The target was a contact-dependent growth inhibition system immunity protein from Streptomyces.

Target sequence: MRVPLGELSAADLRTLLSRQVALPYVLPFAVRLLIEEPLLDACFYEGDLLLAAVNAPASAWALLPEPGARLRAVITTLPEAMVAGLTRGAAEDLARFVARPEMLR

Starting nanobody, numbered sequentially along the chain: QVQLVETGGGLVQAGGSLRLSCAASGNTLNNYVVGWFRQAPGKQRELVAAIKVDGSTNYADSVKGRFTISRDNTKGSVYLQMNSLKPEDTAVYYCAAHDLNRGGPSSDYWGRGTQVTVSS

Backbone model:
């Protein structure tokens, strides 16, 4: 049997983020995947999990300063060429997330 | 704005087949990445299958070999052919579409869902 009981797939995480369900519990798992594969195609397109994570409300990230800092670090190391290859508006969303003060996240 | 309409749901015996259709009201899905998702009572919504604009596909392990997602670019529609249905496939099935010209989950469009019930 190859189904990990109780584990959420990348697609499950993207879906929960899109629906804003259980964000304080979902975001740390998403960050762990994004550290390993920042531009992971979870279900729709390259970078879709990353974009879903950075678009989560500031109120959810305010509960998660350490995961937020880790994700910010990952984003700032992404080559500009890789970011430019993403969907329209992706670079703006990522920049907005990185520029957000940690205390106000 | 894109409104998605799912059709083809219903009641079917175990081992039977159904074909779900997803269409955009007044528009085409040809330039969208489209996914089929399902939600059983008391469970989280999960991805079943996705098809990209270039025709490449992705499937959940639980449906591989039984379900086929496809695109008809002439009609601008996306289909989910569901064969060898099991009671565990009982769920509301949702079509979702994402426009690659926009980033983030706010660019996801969801249908209202169609019920699939598989009786033993």
């Amino acid at each position: 049997m190859r189904v990990p009981l109780g584990e959420l797939s990348a697609a499950d995480l993207r879906t929960l983020l899109s629906r804003q369900v259980a964000l304080p519990y979902v975001l740390p798992f998403a960050v762990r995947l994004l550290i390993e594969e920042p531009l992971l195609d979870a279900c729709f397109y390259e970078g879709d999990l990353l974009l879903a994570a950075v678009n989560a409300p500031a109120s959810a990230w305010a509960l998660l300063p350490e995961p937020g800092a880790r994700l910010r670090a990952v984003i700032t190391t992404l080559p500009e060429a890789m970011v430019a290859g993403l969907t329209r508006g992706a670079a703006e969303d990522l920049a907005r997330f990185v520029a957000r003060p940690e205390m106000l996240r | 704005q894109v409104q998605l309409v799912e059709t083809g749901g219903g009641l079917v015996q175990a081992g039977g087949s159904l074909r779900l259709s997803c269409a955009a009201s007044g528009n085409t899905l040809n330039n969208y990445v489209v996914g089929w998702f399902r939600q059983a009572p008391g469970k989280q919504r999960e991805l079943v299958a996705a098809i990209k604009v270039d025709g490449s596909t992705n499937y959940a392990d639980s449906v591989k070999g039984r379900f086929t997602i496809s695109r008809d670019n002439t009609k601008g529609s996306v289909y989910l052919q569901m064969n060898s249905l099991k009671p565990e496939d009982t769920a509301v099935y949702y079509c979702a579409a994402h426009d690659l010209n926009r980033g983030g989950p706010s660019s996801d469009y969801w249908g209202r869902g169609t019920q699939v019930t598989v009786s033993s």

All structures and binding effects described here were computed, not measured.

The first variant was G35→R+K52→R+N58→L. In the starting nanobody, G35 in CDR1 grazed target F44, K52 in CDR2 lay against that ring and formed a salt bridge with target D41, and N58 had no stable contact. Predicted binding dropped. The variant could not be placed reliably on the target, perhaps because an arginine at position 35 crowded target F44.

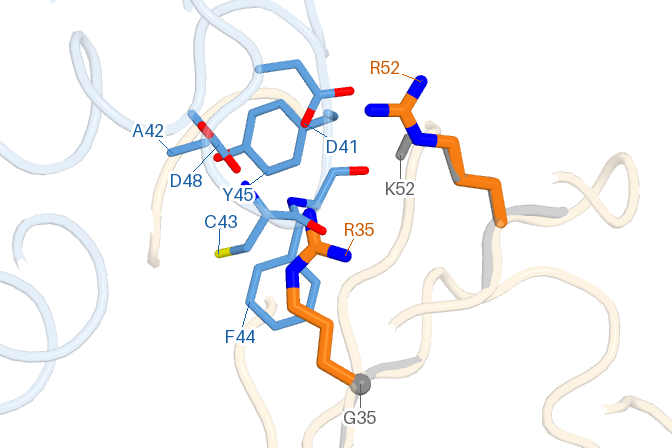
G35→R+K52→R overlaid on the earlier pose near target D41 and F44, with old side chains gray, new ones orange and target residues blue. In every panel, a dashed line is a polar contact in that particular model; the text counts only contacts that most of the models share.

The starting design remained the parent, the best design so far, for V33→I+G35→Y+G103→D. Binder V33 rested on target F44, G35 skimmed it, and G103 in CDR3 shared a backbone hydrogen bond with target R88. This variant showed far poorer predicted binding and was discarded. No dependable pose emerged; added bulk beside target F44 was one plausible cause.

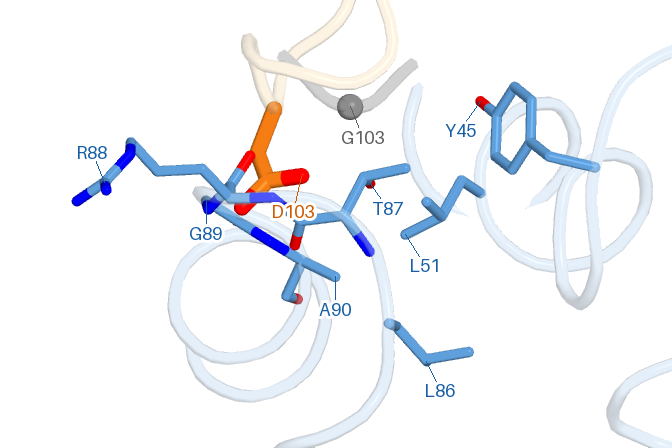
G103→D overlaid on the earlier pose near target Y45, T87 and R88.

In V33→S+G104→S, serines replaced the valine against target F44 and a glycine whose backbone hydrogen-bonded to target Y45. The modeled complex suggested tighter binding, and this variant became the parent. Binder S33 still lay against target F44 and added a hydrogen bond to its backbone. S104 only brushed target N55, while framework R45 lost its packing against target T15 and R19. The new bond from the small hydroxyl side chain may have helped, although neither substitution was tested alone.

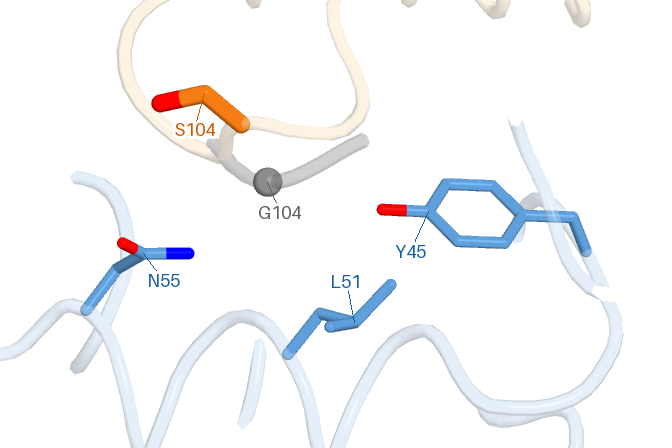
G104→S near target Y45, L51 and N55.

Next came A50→E+L100→I+R102→K. Binder A50 lightly touched target C43, L100 leaned on target Y45, and R102 grazed target R88. Following these substitutions, the nanobody was predicted to bind far more weakly, so the parent stayed. With no trustworthy pose, the cause was uncertain. A glutamate near target C43 could have been costly to bury, or the branched isoleucine could have fitted target Y45 poorly.

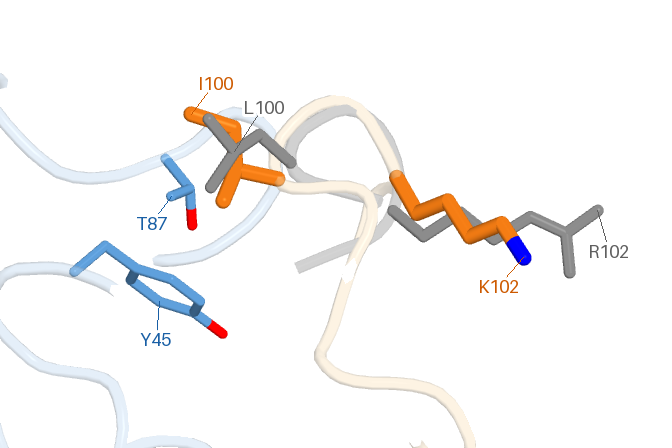
L100→I+R102→K near target Y45 and T87.

S33→P+R102→L replaced the serine bonded to the backbone of target F44 and the arginine at the edge of target R88. The variant's predicted grip was about as tight as before, and the parent was kept. Binder P33 preserved the packing against target F44 without the hydrogen bond, and L102 found no lasting partner. This suggested that a compact residue could serve at position 33 even without a hydroxyl.

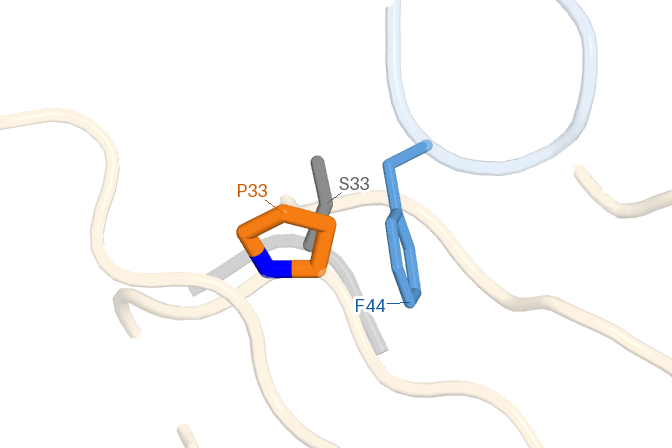
S33→P beside target F44.

G103→D+D108→Y altered two CDR3 positions. In this parent, G103 made only glancing contacts, including with target L51, T87 and D93, while D108 formed a salt bridge with target R14. Had the pair been adopted, the target would have been held more weakly, according to the model. Binder Y108 hydrogen-bonded to target R14 and packed against R14, F44 and Y45, whereas D103 skimmed target T87 and R88. New hydrogen bonds also joined binder H98 to target T87 and binder L100 to target R88. These gains may not have repaid the lost charge pair or the cost of an acid at position 103.

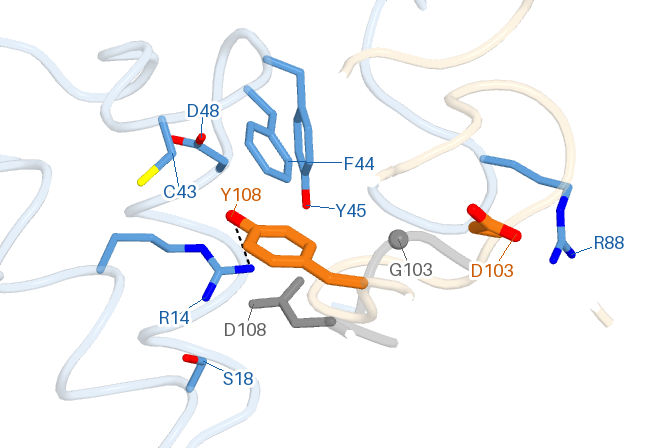
G103→D+D108→Y with target R14, F44, Y45 and R88.

S33→T+K52→I+A96→R changed three residues around target F44. Binder S33 bonded to its backbone, A96 grazed it, and K52 lay against it while pairing with target D41. Binding fell sharply, per the model, and the variant was dropped. It had no reliable pose. Removing a salt bridge and forcing a long, charged arginine beside an aromatic residue were both possible causes.

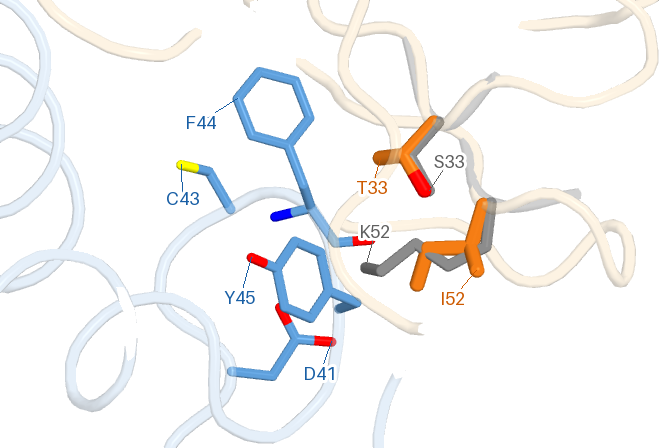
S33→T+K52→I overlaid on the earlier pose near target D41 and F44.

G103→I+D108→G enlarged the glycine loosely adjoining target L51 and T87 and removed the aspartate paired with target R14. The variant showed much poorer computed binding, leaving the parent in place. Its position on the target was unresolved. Both variants that had lost the acid at position 108 had now fared worse, hinting that the salt bridge mattered, though both also changed position 103.

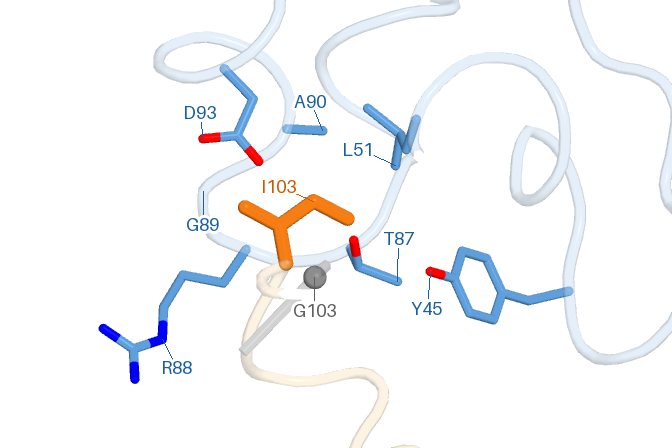
G103→I among target Y45, L51, T87 and A90.

S56→R+L100→M+G103→V followed. Binder S56 had no stable contact, L100 rested on target Y45, and G103 lightly touched the patch around target L51 and T87. The modeled complex pointed to tighter binding, and all three substitutions were carried forward. Binder R56 made no steady contact, M100 kept the packing against target Y45, and V103 just reached target R88 and G89. Flexible methionine often suits an aromatic neighbor, but these contacts did not clearly explain the gain.

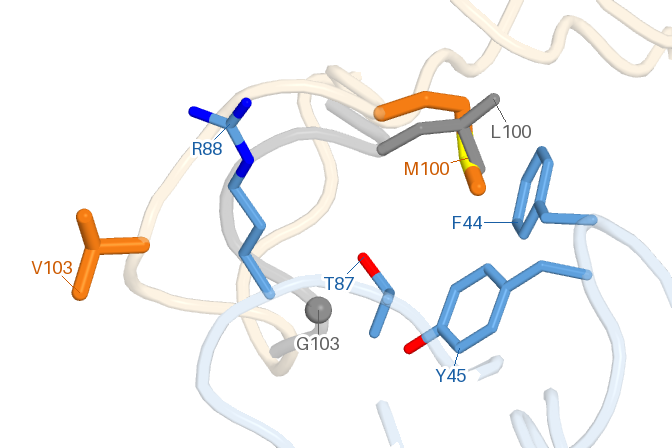
L100→M+G103→V near target Y45, T87 and R88, with the old binder overlaid on the new pose.

G35→D+S104→R put charges at two small residues that grazed target F44 and R88, respectively. After these substitutions, the nanobody was expected to bind far more weakly, and neither was kept. No credible pose was found. An aspartate might have been stripped of water beside target F44, and an arginine might have been repelled by target R88.

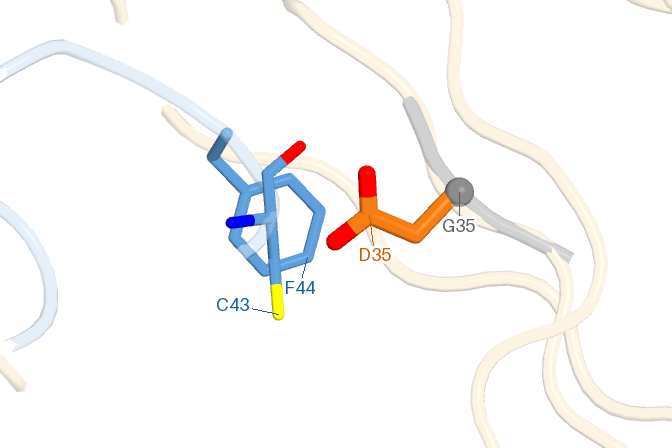
G35→D overlaid on the earlier pose near target C43 and F44.

G35→T+R102→Y replaced the same glycine by target F44 and the arginine that brushed target R88. The variant's modeled grip was far tighter, making it the new parent. Binder T35 hydrogen-bonded to the backbone of target C43, while Y102 had no steady contact. Binder F37 moved its packing from target F44 to A11, Q44 bonded to the backbone of target E7, and A96 settled against target F44. Binder L47 lost contact with target A11, and K52 lost a bond to the backbone of target C43. Threonine plausibly fitted the limited space while supplying a hydroxyl, though a contribution from Y102 could not be excluded.

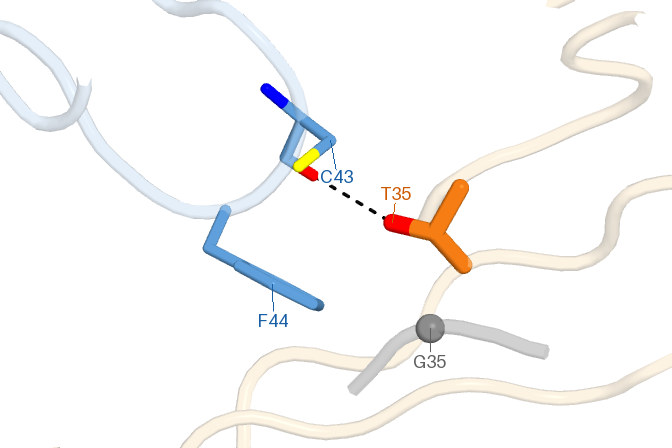
G35→T beside target C43 and F44.

S33→A+A96→L+H98→M changed three residues lying against target F44. Binder S33 also bonded to its backbone, and H98 touched target Y45 and hydrogen-bonded to target R14. Had these substitutions been adopted, the predicted hold on the target would have been far weaker. The model gave no reliable placement. Leucine may have overfilled position 96, and neither alanine nor methionine was likely to replace the side-chain hydrogen bonds.

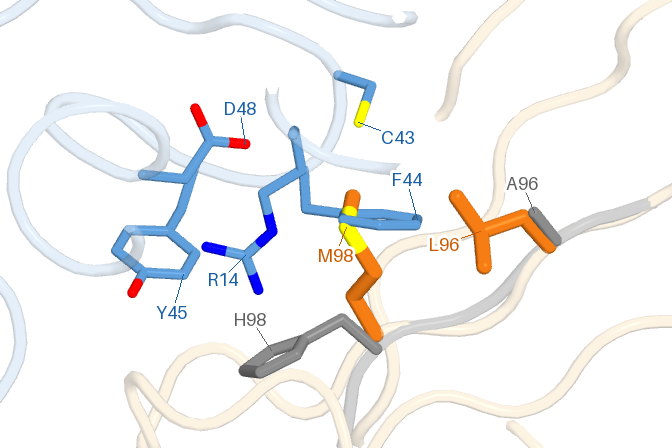
A96→L+H98→M overlaid on the earlier pose near target R14, F44 and Y45.

The next pair was A50→G+V103→P. Binder A50 skimmed target C43, and in the current parent V103 nestled against target L51, T87, G89 and A90, with its backbone bonded to target Y45. Binding dropped steeply, per the model, and the parent stood. G50 had no stable contact, and P103 kept the hydrogen bond but packed only against target T87. Binder N101 gained a backbone bond to target R88, but P105 lost its bond to target S18, D108 its packing there, and W110 its contact with target T15. Proline's rigid ring may have reshaped CDR3, although the glycine could have contributed.

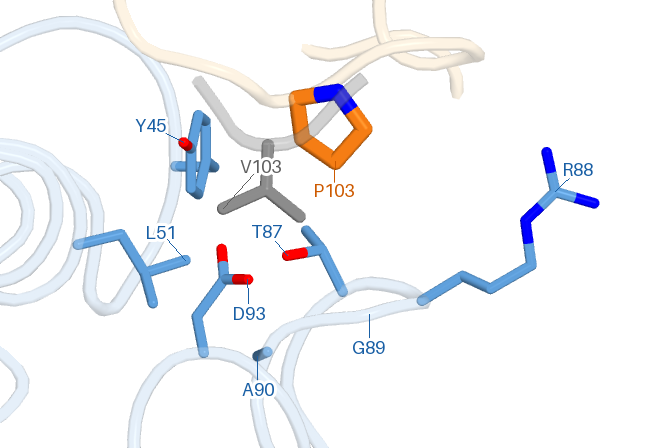
V103→P among target Y45, L51, T87, G89 and A90.

S33→V+T35→G+M100→L restored three starting residues. Binder S33 and T35 bonded to the backbone of target F44 and C43, respectively, and M100 rested on target Y45. The variant showed far poorer modeled binding and was set aside. V33 and L100 kept the packing against target F44 and Y45, but both hydrogen bonds vanished. Binder F37 returned from target A11 to F44, and Q44 lost its bond to target E7. The two CDR1 hydroxyls thus seemed the likelier loss.

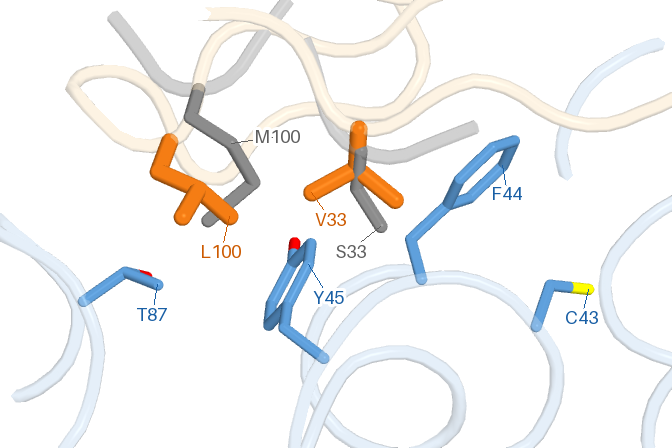
S33→V+M100→L near target F44 and Y45.

S33→V+T35→G+V103→G removed the same two hydroxyls along with the valine lying against target L51, T87, G89 and A90. The modeled complex suggested much looser binding, so the parent was retained. The pose shifted, and G103 merely grazed target R88, G89 and D93. Binder P105 gained packing against target L51, but both CDR1 hydrogen bonds disappeared, as did those from Q44 to target E7 and from H98 to target R14. This again implicated the CDR1 pair, without isolating the role of V103.

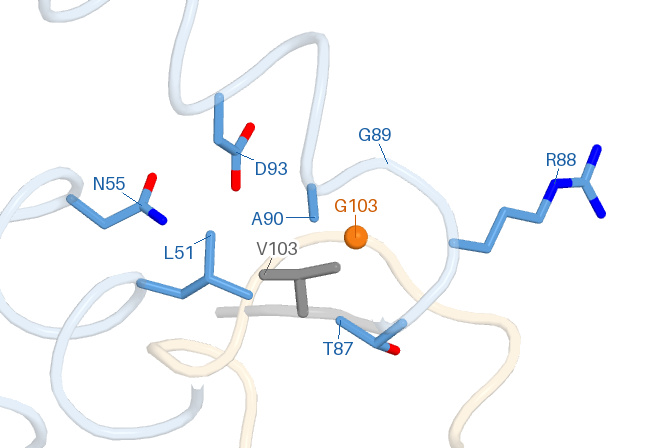
V103→G near target L51, T87, R88, G89 and D93.

T35→Y+H98→N+D108→E replaced three hydrogen-bonding residues. Binder T35 engaged the backbone of target C43, H98 contacted target R14, F44 and Y45, and D108 paired with target R14 while touching S18 and F44. Following these substitutions, the nanobody was predicted to bind far more weakly, and the variant was rejected. No dependable pose emerged, as in every variant with a large or charged residue at position 35. Crowding there was a reasonable suspect, though the altered reach of N98 and E108 could also have mattered.

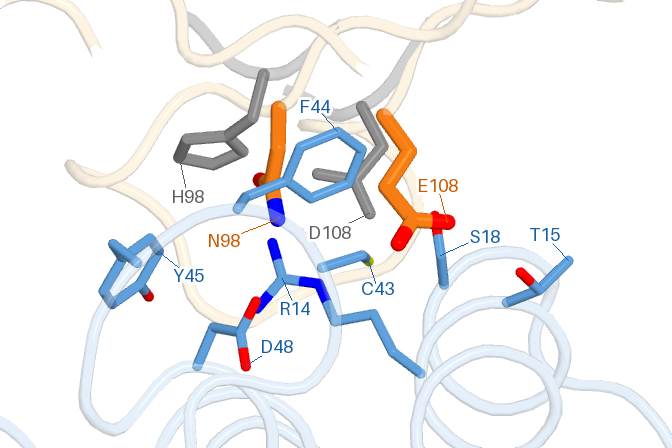
H98→N+D108→E overlaid on the earlier pose near target R14, S18, F44 and Y45.

The best design overall carried V33→S+G35→T+S56→R+L100→M+R102→Y+G103→V+G104→S. It was predicted to bind far better than the starting nanobody, with a confidently modeled interface.

Final sequence: QVQLVETGGGLVQAGGSLRLSCAASGNTLNNYSVTWFRQAPGKQRELVAAIKVDGRTNYADSVKGRFTISRDNTKGSVYLQMNSLKPEDTAVYYCAAHDMNYVSPSSDYWGRGTQVTVSS

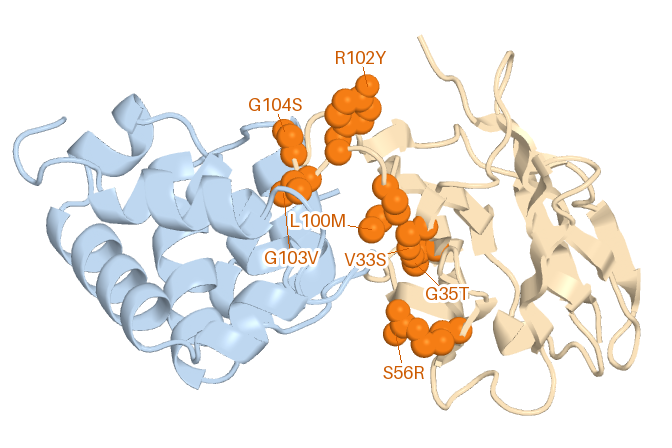
The whole final complex, with the target pale blue, the binder pale orange and the side chains that differ from the start as orange spheres.

The predictions favored a binder that surrounded the target loop from D41 to Y45, especially F44, and hydrogen-bonded to its backbone. Small hydroxyl residues suited this job, with threonine at binder position 35 and serine at 33, where proline was also tolerated. Around them, the favored design kept a small A96 against target F44, L47 against target C43, a positive K52 opposite target D41, and H98 spanning target R14, F44 and Y45. Elsewhere in CDR3, it used a short acid at 108 for target R14 and S18, a hydrophobic side chain at 100 for target Y45, valine at 103 for the patch around target L51 and T87, and P105 against target S18 and A52.

The predictions disfavored variants with large or charged residues at binder positions 35 or 96, those that gave up either salt bridge, and the one with proline at 103. Because substitutions always came in groups, these preferences remained inferences, and R56 and Y102, which had no steady target contact, may simply have been passengers.